The binder covered a surface of a HIT domain-containing protein made up of a short helix near the N-terminus, several neighboring loops and the start of a helix near the C-terminus. It was a 90-residue minibinder that met this surface with its first two helices.

Target sequence: MTLFSKIVAGEIPSYRCAENEEFYAFLDISPLSQGHTLVIPKREEDYFFDLTDEELSRMMVFTKRVARAIKTAFPCLKVGMAVLGLEVNHAHIHLVPMKTEGDMDFRKEKLQLSAEEMQQTAHKILTTFEAEK

Starting binder sequence: MFAQLEAQVDALIEYSRKAIREYYRAKRALRSGGGSRAELRREVEDFEQLFREFLHYMERYLRQAKADGDTEMTARIAAEIDQLRAALRD

The two are predicted to dock like this:
Amino acid sequence: MTLFSKIVAGEIPSYRCAENEEFYAFLDISPLSQGHTLVIPKREEDYFFDLTDEELSRMMVFTKRVARAIKTAFPCLKVGMAVLGLEVNHAHIHLVPMKTEGDMDFRKEKLQLSAEEMQQTAHKILTTFEAEK
Amino acid sequence: MFAQLEAQVDALIEYSRKAIREYYRAKRALRSGGGSRAELRREVEDFEQLFREFLHYMERYLRQAKADGDTEMTARIAAEIDQLRAALRD
Repeated sequence: MTLFSKIVAGEIPSYRCAENEEFYAFLDISPLSQGHTLVIPKREEDYFFDLTDEELSRMMVFTKRVARAIKTAFPCLKVGMAVLGLEVNHAHIHLVPMKTEGDMDFRKEKLQLSAEEMQQTAHKILTTFEAEK
Repeated sequence: MFAQLEAQVDALIEYSRKAIREYYRAKRALRSGGGSRAELRREVEDFEQLFREFLHYMERYLRQAKADGDTEMTARIAAEIDQLRAALRD
């Protein structure tokens, strides 16, 4: 049982950005930049590369749609993507709005956004995601 | 403004406290020789990993509460961090 499984179940609230039957996207609470989003499978799996080929394919299509929503909602040059996974034992993809490569430096000091800013950020991504096909 | 953060922190603290209680139950069972030792050791290790995940999230919520100027929430989160760290030392 992982902390992200509790978030998917709704037992721990999150700043939801997107969702379908298999995948869930929500804001990282310590973002590298505004709009920093995590994409996770709802099925509990620790190691990202132990996901099946079919799951990875569907996950990547979902991730692309989330990244497009982020880029539309928050102007940036590109949305960066990374898989790390050492802090939480639930497979997840980081999507980070970038203006420079330094925006993807996971060792840097994180942004400190208020709860209101986080809620507004997630709402903007979600409404953009839902407006896309 | 603070209602969303409070709900998130309340849920995490409630779950943390429940997990700590079950952790100590499993540790007591190991010391007393109750049940399957292999299953109990795995359960204890799973809780220890979960506590490290809780600490990661609690530290993030602590920064959020400080940024919001919510001193009461800051104190609540700090107290739970202390409980989690104490459990990992035992």

All structures were predicted, and every effect on binding was judged from a model's assessment of the interface, not measured. Each mutant was built on and compared with the baseline, the best design up to that point.

## Mutant 1: positions 15, 53 and 67

Tyr15 to Phe in the binder's first helix, with Glu53 to Lys and Ala67 to Ser in the second, ranked far lower than the starting design. The binder could no longer be placed reliably. Glu53 had hydrogen-bonded to the backbone of target Leu3 and Asn89, making its loss a plausible cause, although this mutant did not separate the replacements.

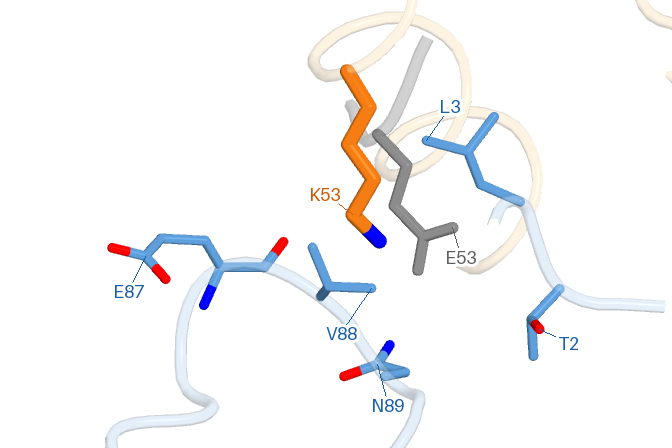
Glu53 to Lys is shown near target Leu3, Val88 and Asn89, with the old side chain gray, the new one orange and target residues blue. Each close-up shows one of several predicted models, with close polar atoms joined by dashes; the text counts only contacts that most of the models share.

## Mutant 2: positions 4, 12 and 56

The calculation favored Gln4 to Phe and Leu12 to Ile in the first helix with His56 to Tyr in the second, and all three entered the baseline. Gln4 had rested on target Tyr15, whereas the phenylalanine ring also covered Pro13 and Ser14. Tyr56 lay against target Glu87 and Val88, where histidine had only grazed Glu87, and position 12 stayed against target Ile12. Broader aromatic packing may explain the gain, but no replacement was tested alone.

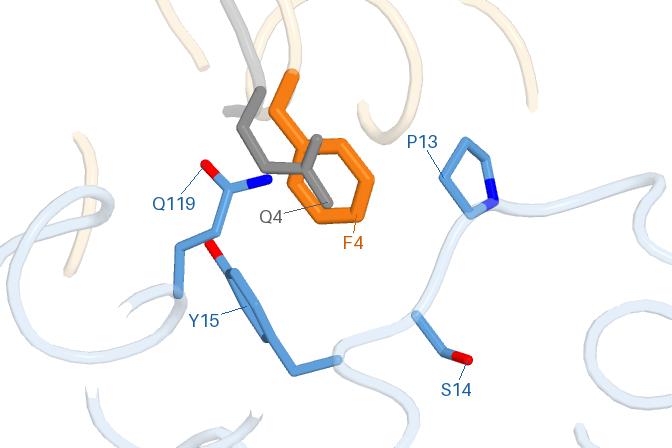
Gln4 to Phe is shown beside target Pro13, Ser14, Tyr15 and Gln119.

## Mutant 3: position 15

Tyr15 to Val in the binder ranked higher and was carried forward. Tyrosine had touched target Lys6 and Ile12 and hydrogen-bonded to Glu11, while valine kept only Lys6. Elsewhere, binder Phe47 gained contact with target Met1, and binder Phe54 with target Lys6. The smaller side chain may have let the second helix settle closer.

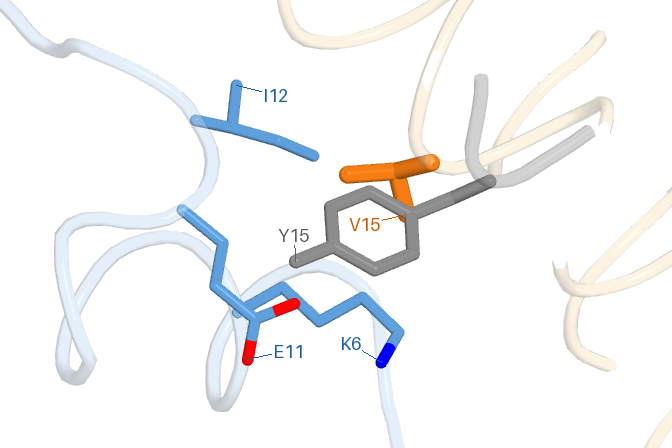
Tyr15 to Val is shown with target Lys6, Glu11 and Ile12.

## Mutant 4: position 53

On its own, Glu53 to Lys was strongly disfavored and left no dependable binding arrangement. A carboxylate can accept hydrogen bonds from backbone amides such as those of target Leu3 and Asn89, which lysine's ammonium group cannot do. This replacement was probably enough to account for mutant 1.

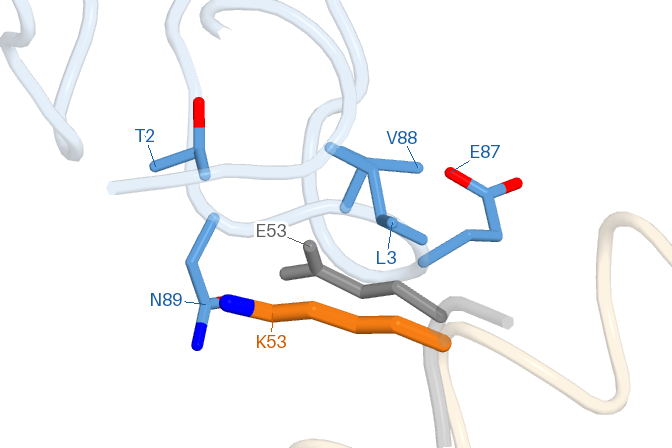
Glu53 to Lys is shown among target Thr2, Leu3, Val88 and Asn89.

## Mutant 5: positions 46, 49 and 53

Asp46 to Arg, Gln49 to Leu and Glu53 to Asp, all in the second helix, left the ranking about the same and were not kept. Position 46 lost its marginal contact with target Met1, and Leu49 only brushed target Asn89, against which glutamine had packed. Asp53 lost the hydrogen bond to target Leu3 but bonded to both the backbone and side chain of Asn89, perhaps compensating.

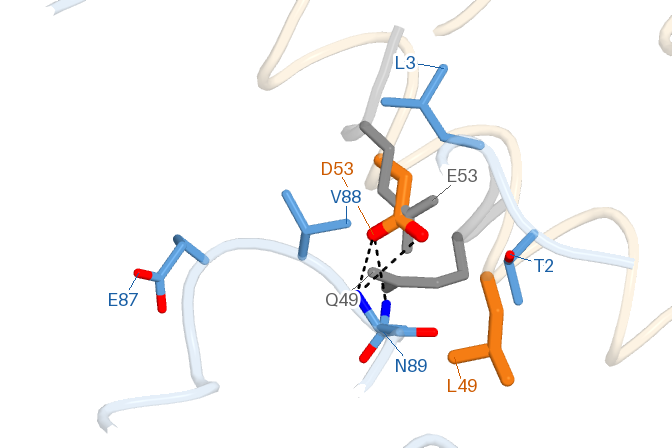
Glu53 to Asp and Gln49 to Leu are shown near target Leu3, Val88 and Asn89.

## Mutant 6: position 53

Glu53 to Asp alone was expected to hurt binding. Aspartate still lay against target Leu3 and Val88 but formed neither of glutamate's backbone hydrogen bonds. Its shorter reach appeared to matter, and the accompanying replacements in mutant 5 may have allowed a different fit.

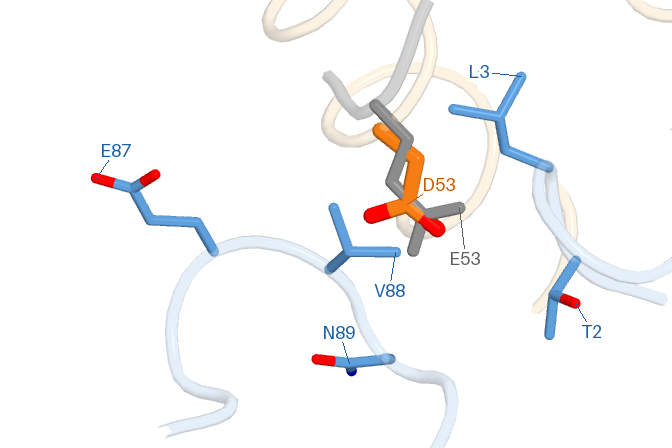
Glu53 to Asp is shown with target Leu3, Val88 and Asn89.

## Mutant 7: positions 50, 54 and 61

Leu50 to Ala, Phe54 to Leu and Tyr61 to Leu were computed to be roughly neutral together, so the baseline stood. Along the second helix, position 50 let go of target Met1, Thr2 and Lys6, and position 54 of target Leu3 and Lys6, while Leu61 remained against target Ile29. The contacts did not explain why so much packing could be spared.

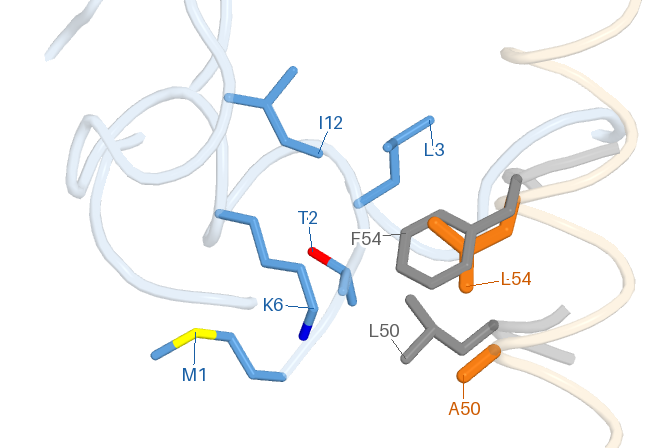
Leu50 to Ala and Phe54 to Leu are shown beside target Met1, Thr2, Leu3 and Lys6.

## Mutant 8: positions 4, 53 and 57

Combining binder Phe4 to Met, Glu53 to Met and Tyr57 to Leu was computed to be highly unfavorable. No trustworthy complex emerged. The mutant removed the ring lying along target Pro13 to Tyr15 and the ring nestled among target Leu3, Phe4, Ile7 and Ile29. Losing the Glu53 carboxylate probably contributed, but its share could not be isolated.

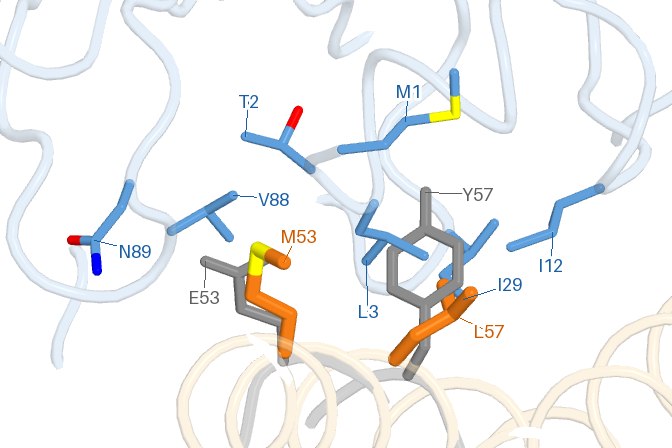
Glu53 to Met and Tyr57 to Leu are shown near target Leu3, Ile29, Val88 and Asn89.

## Mutant 9: position 63

Arg63 to Glu made little difference to the ranking and was not adopted. Both side chains, late in the second helix, merely skimmed target Gln112. Tolerance of a charge reversal suggested a peripheral position.

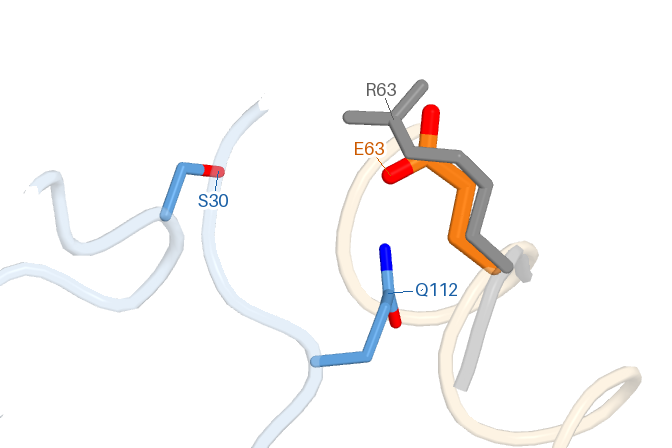
Arg63 to Glu is shown with target Ser30 and Gln112.

## Mutant 10: position 8

Gln8 to Leu, in the first helix, ranked lower. Leucine preserved the packing against target Pro13 and Tyr15 but could not reproduce the hydrogen bond to that tyrosine. Binder Phe4 also lost contact with target Ser14, and binder Glu53 its packing against target Leu3. The polar amide may have helped hold the helix in register.

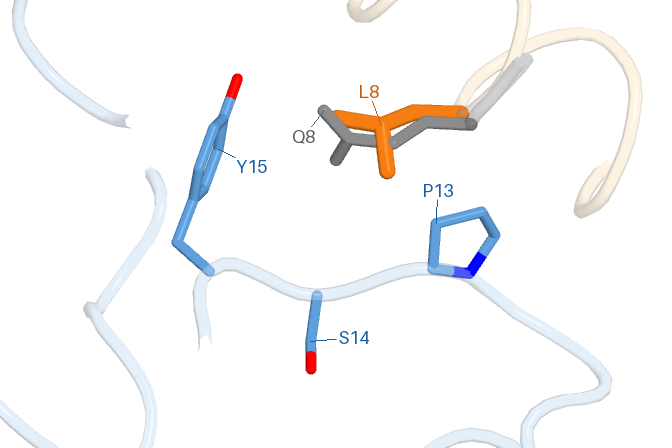
Gln8 to Leu is shown beside target Pro13, Ser14 and Tyr15.

## Mutant 11: position 11

The calculation disfavored Ala11 to Val, one turn further along. Both residues touched target Pro13, but with valine present, binder Phe4 lost target Pro13 and Ser14 and met Ala115 instead. The added bulk may have nudged the first helix off this loop.

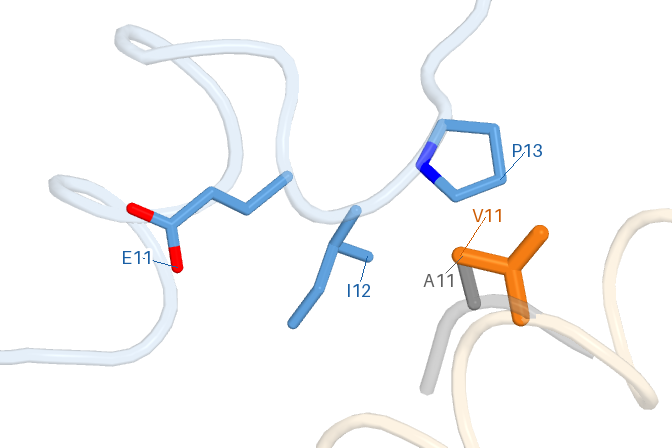
Ala11 to Val is shown with target Glu11, Ile12 and Pro13.

## Mutant 12: positions 56, 63 and 64

Tyr56 to Asn, Arg63 to His and Gln64 to Asn ranked about level with the baseline, which was retained. Asn56 gave up most of the contact with target Glu87. His63 and Asn64 hydrogen-bonded to target Gln112, and the backbone bond from position 64 moved from target Leu113 to Ile29. Binder Arg60 exchanged its hydrogen bond to target Ser30 for salt bridges with Asp28 and Glu87. These new polar contacts brought no net predicted gain.

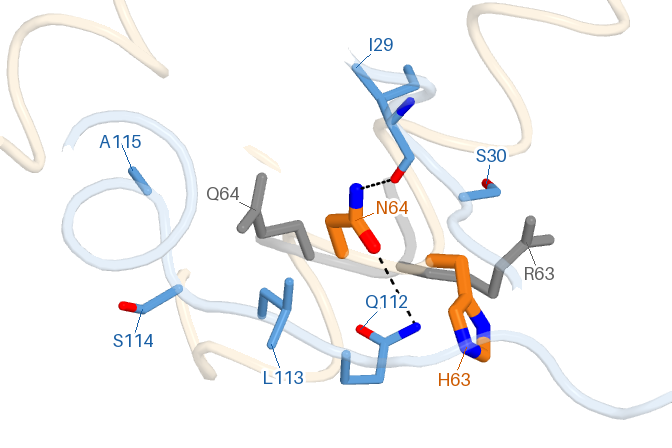
Gln64 to Asn and Arg63 to His are shown near target Ile29, Gln112 and Leu113.

## Mutant 13: position 53

Glu53 to Arg was expected to hurt binding severely. As with lysine, the binder's placement became uncertain, consistent with a site where the target backbone calls for a hydrogen-bond acceptor and is poorly served by a positively charged donor.

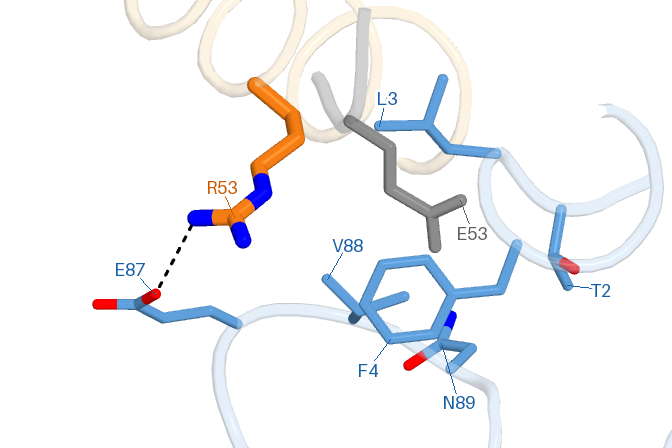
Glu53 to Arg is shown among target Leu3, Glu87, Val88 and Asn89.

## Mutant 14: positions 57, 60 and 64

Tyr57 to Met, Arg60 to Trp and Gln64 to Tyr were together computed to be unfavorable. Met57 kept target Leu3 but lost Phe4, Ile7 and Ile29. Trp60 retained arginine's contacts and added target Lys110, while Tyr64 left target Leu113 for Ile29 and Gln112. Poorer filling of the hydrophobic patch at position 57 may have outweighed these additions, though that replacement was never tested singly.

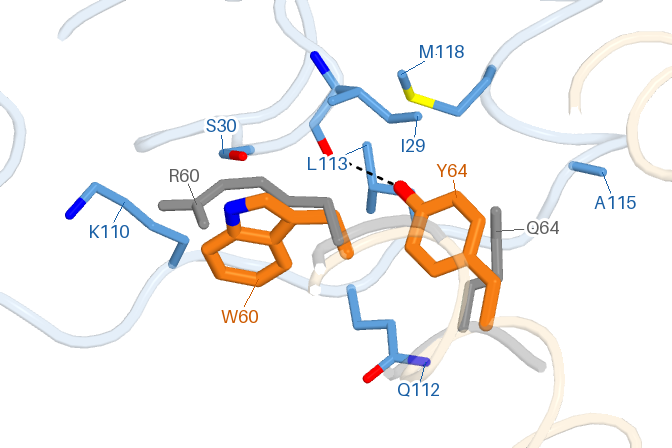
Gln64 to Tyr and Arg60 to Trp are shown with target Ile29, Ser30, Lys110 and Gln112.

## Mutant 15: position 11

Ala11 to Ile ranked lower. Isoleucine stayed against target Pro13, but binder Phe4 again traded target Pro13 and Ser14 for Ala115, and binder Gln8 lost its packing against target Tyr15. The resemblance to valine suggested little room here for a branched side chain.

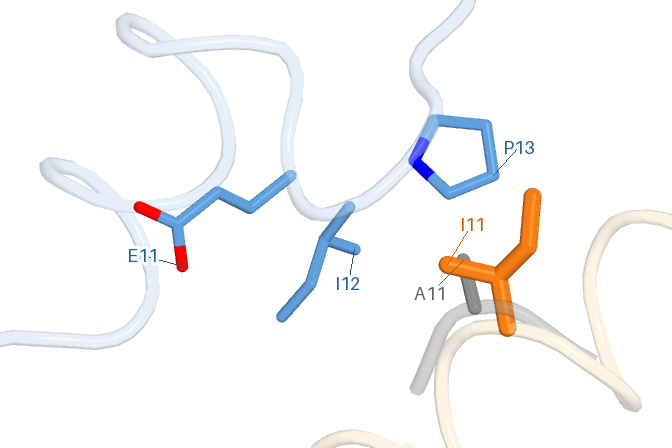
Ala11 to Ile is shown beside target Glu11, Ile12 and Pro13.

## Mutant 16: position 47

Phe47 to Tyr, in the second helix, was expected to help and joined the baseline. Either ring rested against target Met1, and the added hydroxyl formed no evident hydrogen bond to the target, so the contacts left the gain unexplained.

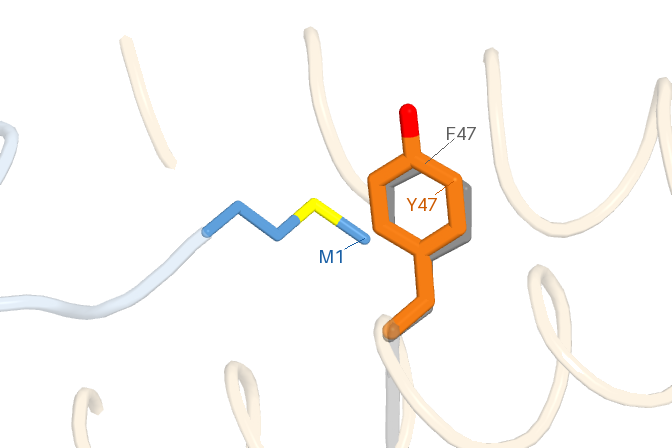
Phe47 to Tyr is shown next to target Met1.

## Mutant 17: position 60

Arg60 to Ile was favored by the calculation and was kept. Isoleucine maintained the packing against target Ile29 and Ser30 without arginine's hydrogen bond to Ser30. Binder Tyr56 gained contact with target Val88 and binder Tyr57 with target Phe4, while binder Leu50 and Phe54 lost target Lys6. A compact nonpolar side chain may suit the neighborhood of target Ile29 better than a long, charged one.

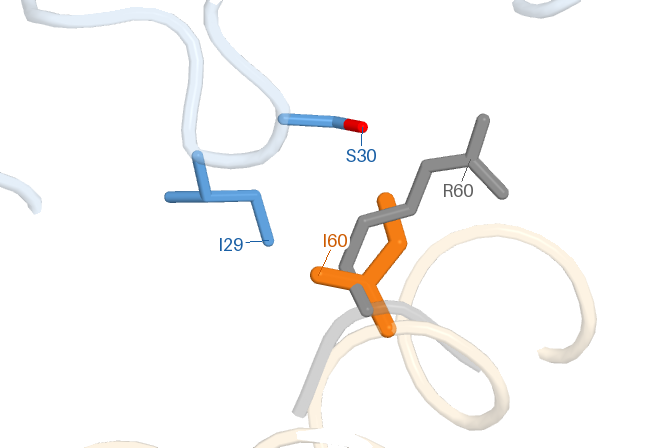
Arg60 to Ile is shown with target Ile29 and Ser30.

## The resulting design and the target's preferences

Mutant 17 was the best design and ranked far higher than the start, with a confidently predicted interface. It carried Gln4 to Phe, Leu12 to Ile, Tyr15 to Val, Phe47 to Tyr, His56 to Tyr and Arg60 to Ile.

Final binder sequence: MFAFLEAQVDAIIEVSRKAIREYYRAKRALRSGGGSRAELRREVEDYEQLFREFLYYMEIYLRQAKADGDTEMTARIAAEIDQLRAALRD

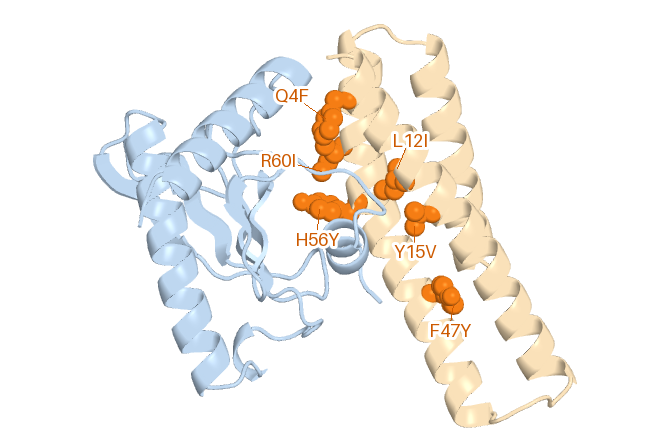
The final complex is shown with the target pale blue, the binder pale orange and side chains that differ from the start as orange spheres.

The predictions most clearly favored glutamate at binder position 53, reaching the backbone of target Leu3 and Asn89. Along the same helix they favored tyrosine at 47 and isoleucine at 60, with tyrosine at 57 covering the hydrophobic patch of target Leu3, Phe4, Ile7 and Ile29. In the first helix they favored phenylalanine at 4 and a hydrogen-bonding glutamine at 8, both against target Pro13 and Tyr15, with a small alanine at 11 and a compact valine at 15. Support for binder Phe4, Ile12, Tyr56 and Tyr57 came only from combined replacements.

Position 63 tolerated change, as did 50, 54 and 61 when trimmed together. The calculations argued against leucine at 8, branched residues at 11, a lone shortening to aspartate at 53 and, above all, a positive charge at 53.